Designing a minibinder for a Pedobacter response regulator

The target is a response regulator receiver domain-containing protein from Pedobacter.

Target sequence: MSTRIAIFDDNKNIRNSIILLLRTDPAFEVVGSYGSAQNCVEKVLLSKPDVILMDIEMPGINEIDTVRQLKKEVPHIKVLIQTVFEDEERILELIRAGAAGYILKSGLNQSLRNTILGLNATGHP

Starting binder, the first template: MKSNKERLLELLRENDVSYEMLMAFAEKYPPEGDDEDDNELEPDDEDFYRKHLSFSERYYEEKRRQ

This is the structural model for those sequences.
């Protein structure tokens, strides 16, 4: 069973790079690629991902409300936040809102593949 | 002969890909135009593959020398 991934990022080059990366590994299947968070719940309900990769720097996003609404409407969804924030308090607010984890965009080597696989580790006993 | 897409996929498969690397690529080659609700799951842009392959090869070569 592959992990179904949807991507929310206003940068097309980032979305396309992530698609290519995930295609190198049959453990993943990309089921959505979106340039904005507009109608994000509808997009998630239609594409039915297991994990979404959400850039919270997309224009017009309210990141805390978006995570809360997603978890309310799609309780099993795993939201992996992509952020430039290094403010621990802001990150903790997102986790309390229901985010499954985060990836810092700046300065830190953090494997995207391993981070996504880590979210599913407890599902593969 | 392998296409740029195939060569890029091999490189990404063989290496650990980080957001730092993706962000560096995106900074060097910012997207053109307005990219609203685009649900394209199969990128088909030879310019994208060529640029990404060249960038990625240099990125991982430099990383191996460190």
């Amino acid at each position: 069973m592959s992990t179904r991934i949807a991507i929310f990022d206003d940068n097309k080059n980032i979305r396309n790079s992530i698609i290519l990366l995930l295609r190198t590994d049959p453990a993943f299947e990309v089921v959505g690629s979106y340039g904005s968070a507009q109608n994000c719940v509808e997009k998630v309900l239609l594409s039915k991902p297991d994990v979404i990769l959400m850039d919270i720097e997309m224009p017009g996003i309210n990141e805390i409300d978006t995570v809360r609404q997603l978890k309310k409407e799609v309780p099993h969804i795993k939201v992996l936040i992509q952020t430039v924030f290094e403010d621990e308090e802001r990150i903790l607010e997102l986790i309390r809102a229901g985010a499954a984890g985060y990836i810092l965009k700046s300065g830190l080597n953090q494997s995207l593949r391993n981070t996504i696989l880590g979210l599913n580790a407890t599902g593969h006993p | 002969m392998k296409s740029n897409k195939e060569r890029l996929l091999e490189l990404l498969r063989e290496n650990d890909v980080s957001y730092e690397m993706l962000m560096a690529f995106a900074e060097k080659y910012p997207p053109e135009g307005d990219d609203e609700d685009d649900n394209e799951l199969e990128p088909d842009d030879e310019d994208f593959y060529r640029k990404h392959l060249s960038f990625s090869e240099r990125y991982y070569e430099e990383k191996r020398r460190q």

All structures and outcomes described here are model predictions, and none comes from an experiment.

1. Problem: What does E36->P do in the binder's long loop? Solution: It is expected to make little difference, so the template stays. E36 has no lasting contact, whereas proline rests against target G35 and S36 and forms a backbone hydrogen bond with G35. Binder D34 and N39 also gain contacts, but binder D38 loses its salt bridge to target K12. The gains and the loss may offset each other.

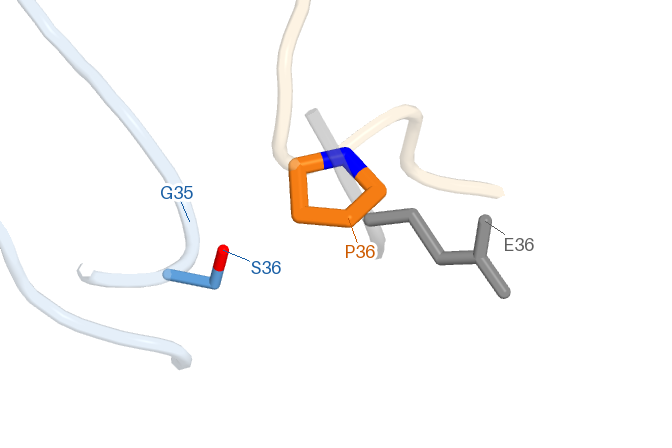
Binder mutation E36->P is shown near target G35 and S36, with the old side chain gray, the new one orange and target residues blue. In every panel, a dashed line is a polar contact in that particular model; the description keeps to bonds found in a majority of the models.

2. Problem: How does P43->L, further along that loop, compare with the template? Solution: No real change is expected, and the mutation is not kept. Proline touches target N16, and the longer leucine also reaches the hydrophobic I19 and L20. That extra packing may be cancelled by the loss of salt bridges from binder D38 to target K12 and from binder E42 to target R23.

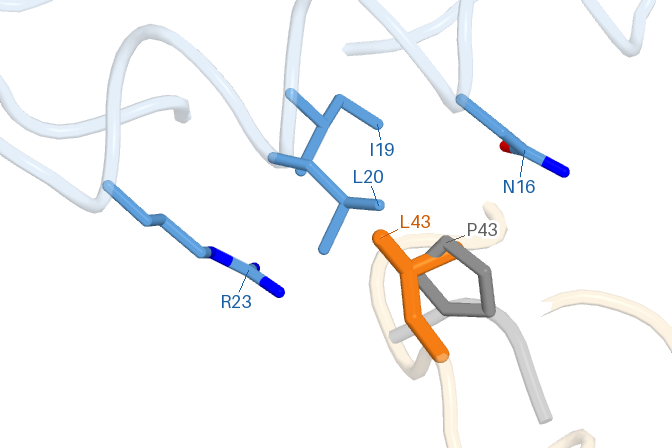
P43->L is shown with target N16, I19, L20 and R23.

3. Problem: What follows from A26->R in the binder's second helix? Solution: This mutation is expected to hurt badly and is dropped. Alanine sits against target I14, while the arginine mutant cannot be placed on the target with any confidence. A long, charged side chain probably does not fit this tight, hydrophobic spot.

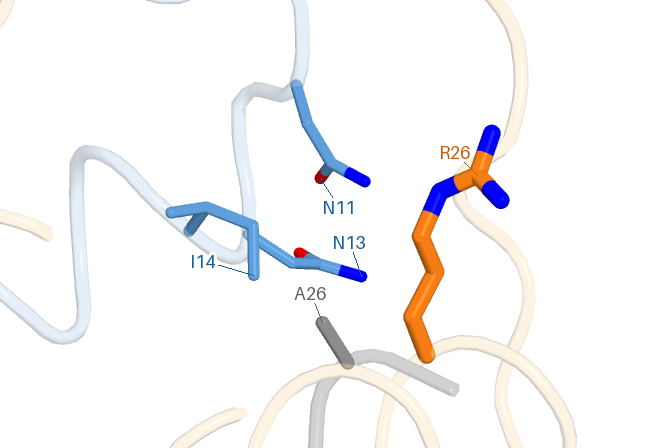
A26->R is shown with target N11, N13 and I14.

4. Problem: Does K63->L, in the binder's third helix, matter? Solution: The mutant is expected to do about as well as the template, which stays. Lysine only grazes target N109, and leucine has no stable partner, so the position seems peripheral. The salt bridge from binder D38 to target K12 disappears here too, at no evident cost.

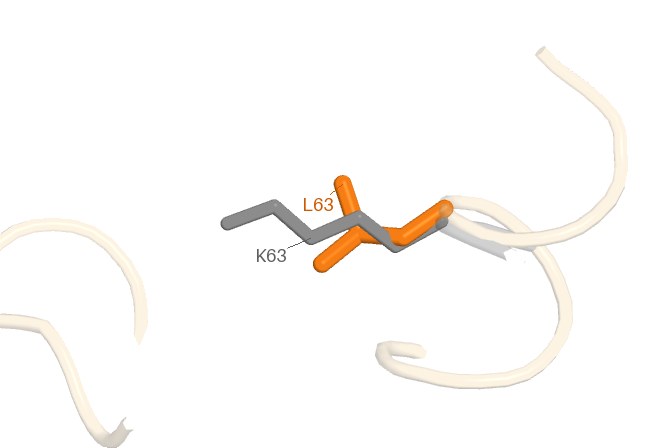
K63->L is shown with the old binder laid onto the new pose and no target residue close enough to draw.

5. Problem: What happens when the loop takes both E36->P and P43->I? Solution: The pair is expected to help, and this mutant becomes the template. P36 again meets target G35 through packing and a backbone hydrogen bond, while I43 extends proline's contact with target N16 to I19 and L20. Binder D34 gains packing on target K12 and a salt bridge to R15, and binder N39 bonds to the backbone of target V31. The salt bridges of binder D38 and E42 are lost. Since P36 alone is neutral and I43 is not tested alone, the benefit could come from isoleucine or from the combination.

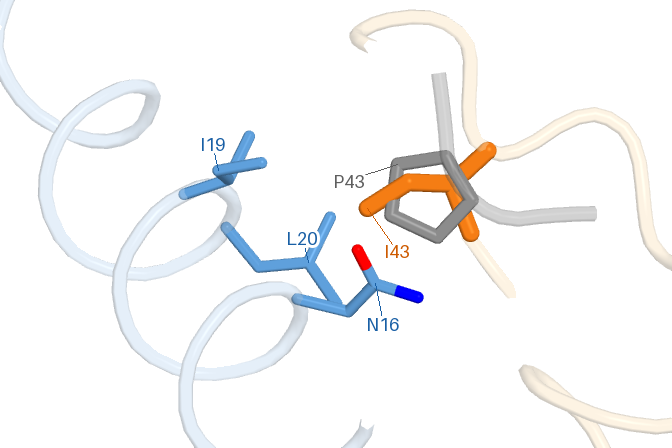
P43->I is shown with target N16, I19 and L20.

6. Problem: What is the effect of H52->L in the third helix? Solution: It is expected to neither help nor hurt, so H52 remains. Histidine hydrogen-bonds to target S17, and leucine packs against the same residue. Although a few contacts shift elsewhere, the result suggests that this hydrogen bond is replaceable.

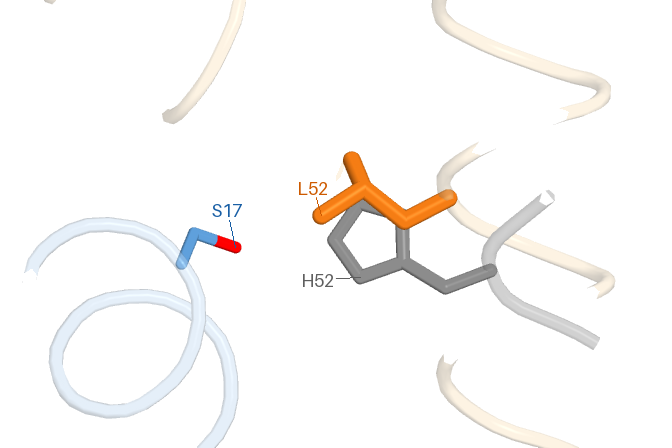
H52->L is shown with target S17.

7. Problem: How does the loop respond to E40->M? Solution: The expected effect is negligible, and the template is unchanged. Glutamate forms a salt bridge with target K12, whereas the uncharged methionine only brushes target I19 and S33. That bridge seems to contribute little, as is common for charge pairs exposed to water.

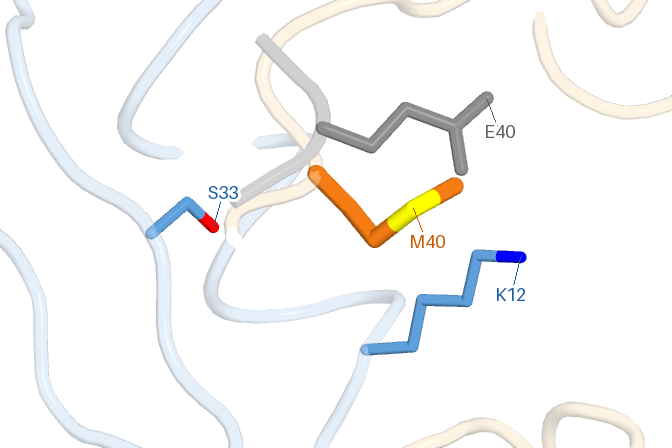
E40->M is shown with target K12 and S33.

8. Problem: What comes of combining L9->R in the first helix with F25->I in the second? Solution: Together they are expected to hurt, and neither is kept. L9 packs against target L20, but arginine makes only glancing contact with T24. F25 lies against target N13, which the smaller isoleucine hardly reaches. Either loss of packing could be responsible, and this mutant cannot separate them.

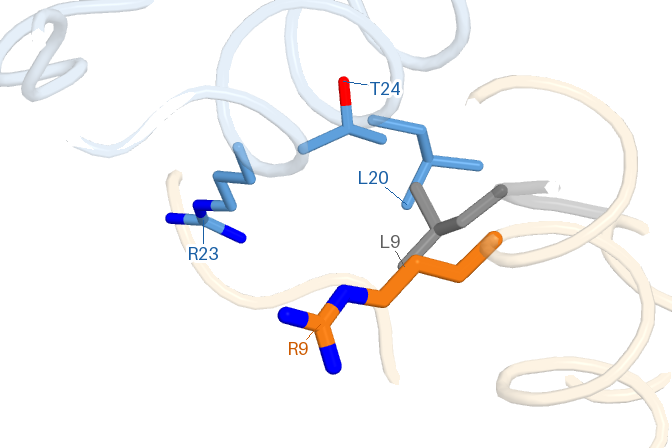
L9->R is shown with target L20, R23 and T24.

9. Problem: How does Y19->V fare in the second helix? Solution: Valine is expected to hurt, so tyrosine stays. Both side chains pack against target K105, and that contact does not explain the difference. In the starting design Y19 also reaches target Q82 and I103, which hints that valine is too short for this site.

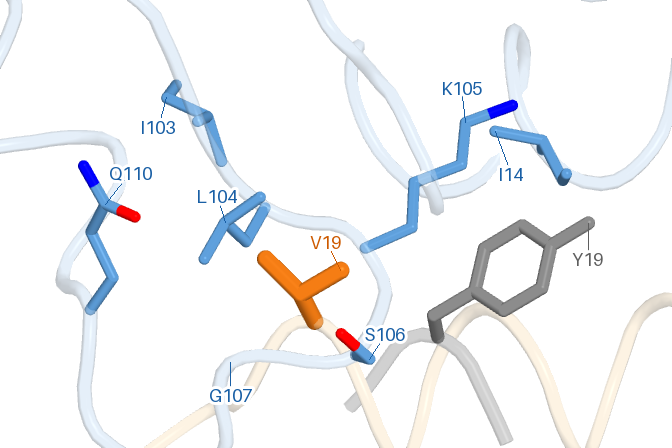
Y19->V is shown with nearby target residues, including I14, I103 and K105.

10. Problem: What does L22->F do in the same helix? Solution: Phenylalanine is expected to help and joins the template. Leucine touches only target S17, while the ring keeps that contact and adds I18, L21 and L112. It probably fills a hydrophobic hollow that leucine leaves partly empty. Binder L12 also gains packing on target L21, and binder P36 on target S36.

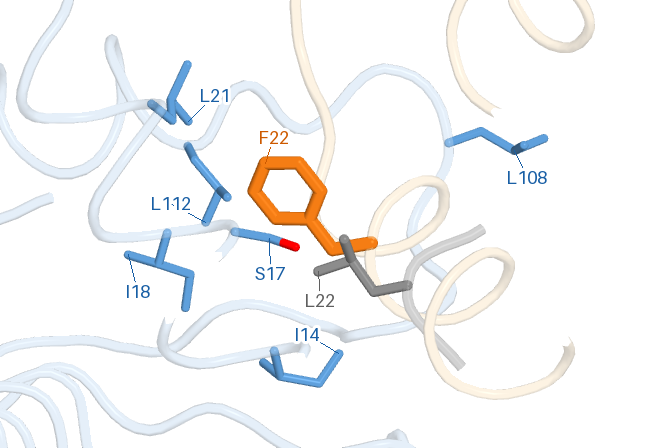
L22->F is shown with nearby target residues, including S17, I18, L21 and L112.

11. Problem: Does exchanging isomers with L41->I change anything in the loop? Solution: It is expected to help, giving a new template. Both residues use their backbone to hydrogen-bond with target R23, and both pack on target V30 and G32. Isoleucine gives up leucine's contacts with V31 and S33, and binder L12 loses target L21, so the contacts do not explain the gain. Branching close to the backbone might steady the loop.

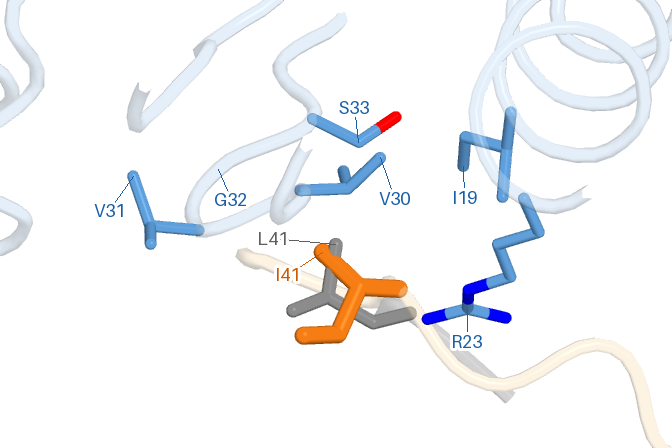
L41->I is shown with target I19, R23, V30, V31, G32 and S33.

12. Problem: What results from A26->G in the second helix? Solution: Glycine is expected to hurt greatly, and the template keeps alanine. Packing on target I14 gives way to faint contact with N11 and N13. Binder L12, D16 and V17 also lose contacts with target R113, S111 and L112, respectively. Glycine removes a methyl group and tends to destabilize helices. Together with the arginine mutant, this suggests that the site needs a side chain, but a small one.

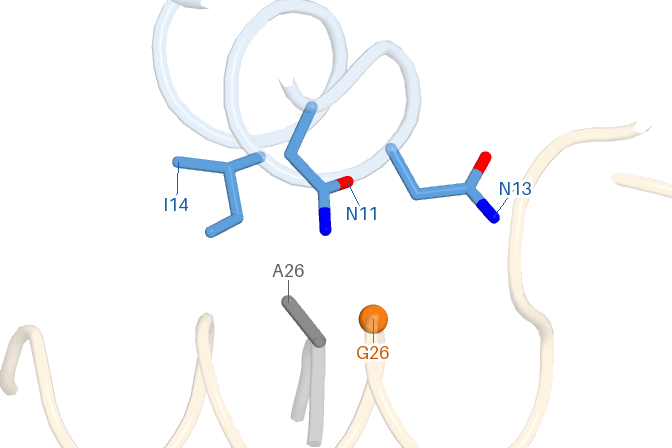
A26->G is shown with target N11, N13 and I14.

13. Problem: What about D16->I, in the loop after the first helix, together with Y49->Q in the third helix? Solution: This pair is expected to hurt severely and is set aside. In the template, D16 packs against and hydrogen-bonds to target S111, and Y49 covers target L20. The mutant has no reliable predicted placement. Isoleucine's side chain cannot hydrogen-bond and glutamine lacks an aromatic face, so either mutation, or both, may be the cause.

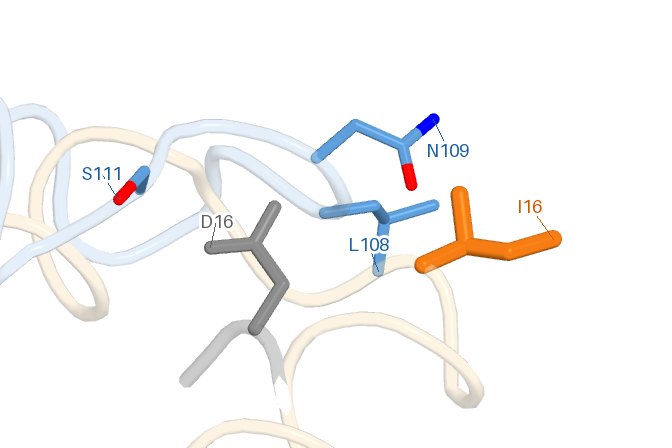
D16->I is shown with target L108, N109 and S111, with the mutant laid onto the template's pose.

14. Problem: What does D16->E do on its own? Solution: The mutation is expected to hurt, so D16 remains. Aspartate's hydrogen bond and packing with target S111 vanish, and glutamate finds no steady partner, although binder M23 gains contact with target I14. As the charge is unchanged, aspartate's shorter reach is probably what suits this site.

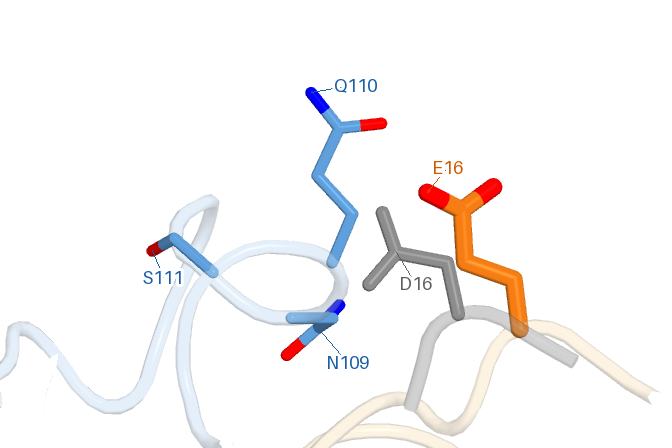
D16->E is shown with target N109, Q110 and S111.

15. Problem: How does F22->W in the second helix compare with the template? Solution: Tryptophan is expected to hurt a great deal and is not adopted. It retains phenylalanine's contacts with target S17, I18 and L21 but loses L112. Despite some gains elsewhere, binder D16 also parts from target S111, and binder L12 from target R113. The larger ring likely overfills the hollow and displaces this edge of the interface.

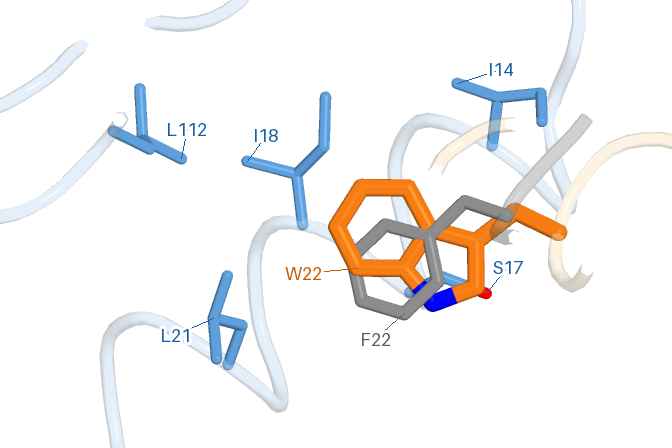
F22->W is shown with target I14, S17, I18, L21 and L112.

16. Problem: What is the outcome of D34->S in the long loop? Solution: Serine is expected to hurt, leaving the template as it is. Aspartate packs on target K12 and forms a salt bridge with R15, while serine scarcely reaches either. Binder E40 picks up a bridge to R15, apparently without making up the loss, and binder Y19 loses target I103. A negative charge at position 34 seems to suit this positive patch.

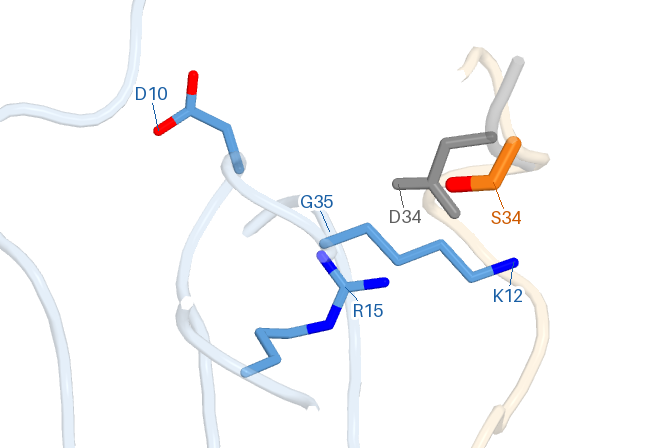
D34->S is shown with target D10, K12, R15 and G35.

17. Problem: How does Y49->K affect the design from the third helix? Solution: It is expected to hurt heavily, so Y49 is retained. Tyrosine packs against target L20, whereas lysine holds no consistent contact. Binder L12 and D16 again lose target R113 and S111. A flexible, charged side chain is probably a poor cover for the hydrophobic L20.

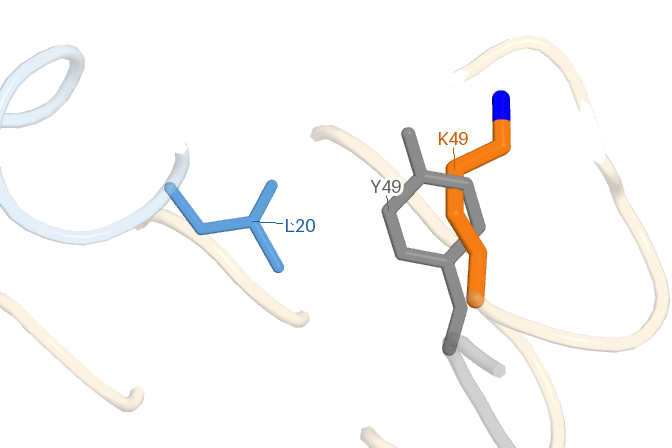
Y49->K is shown with target L20.

18. Problem: What happens with Y19->N in the second helix? Solution: Asparagine is expected to hurt sharply and is discarded. In this template, tyrosine hydrogen-bonds to target D9 and packs against I14, Q82, I103 and K105. Asparagine keeps only K105, and binder P36 loses its backbone bond to target S36. Like valine, asparagine seems too small to fill the site.

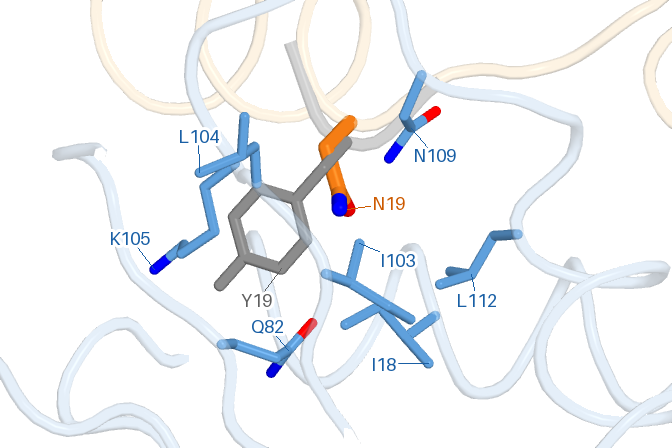
Y19->N is shown with nearby target residues, including Q82, I103 and K105.

The best design overall is the template from mutant 11, which carries L22->F, E36->P, L41->I and P43->I. It is expected to do far better than the starting binder, and its interface is predicted with confidence.

Final sequence: MKSNKERLLELLRENDVSYEMFMAFAEKYPPEGDDPDDNEIEIDDEDFYRKHLSFSERYYEEKRRQ

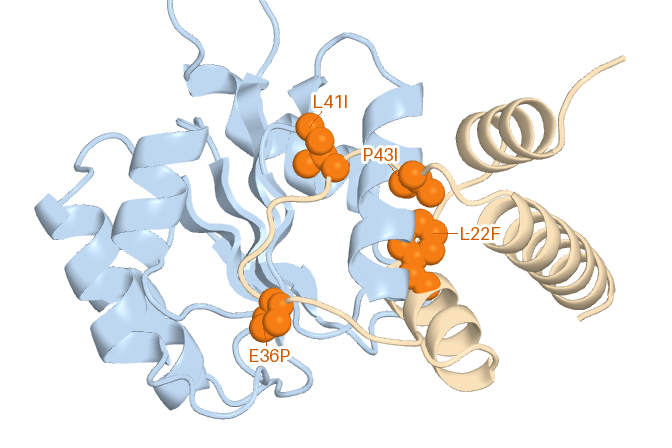
The whole final complex is shown with the target pale blue, the binder pale orange and side chains that differ from the start as orange spheres.

For this target, the predictions favor closely fitted side chains on the binder's second helix: tyrosine at 19 against target I103 and K105, phenylalanine at 22 against target I18, L21 and L112, and alanine at 26 against target I14. They also favor hydrophobic cover for target L20, supplied by binder Y49 alongside L8, L9, L12, I43 and F48.

In the binder's loops, the predictions prefer aspartate at 16 for target S111, aspartate at 34 for target K12 and R15, isoleucine at 41, and P36 together with I43. Binder positions 40, 52 and 63 tolerate the hydrophobic replacements tried. The changes expected to hurt, and so to avoid, are shrinking Y19, enlarging F22 to tryptophan, putting glycine or arginine at 26, lengthening D16, removing the charge of D34, placing lysine at 49, and combining L9->R with F25->I.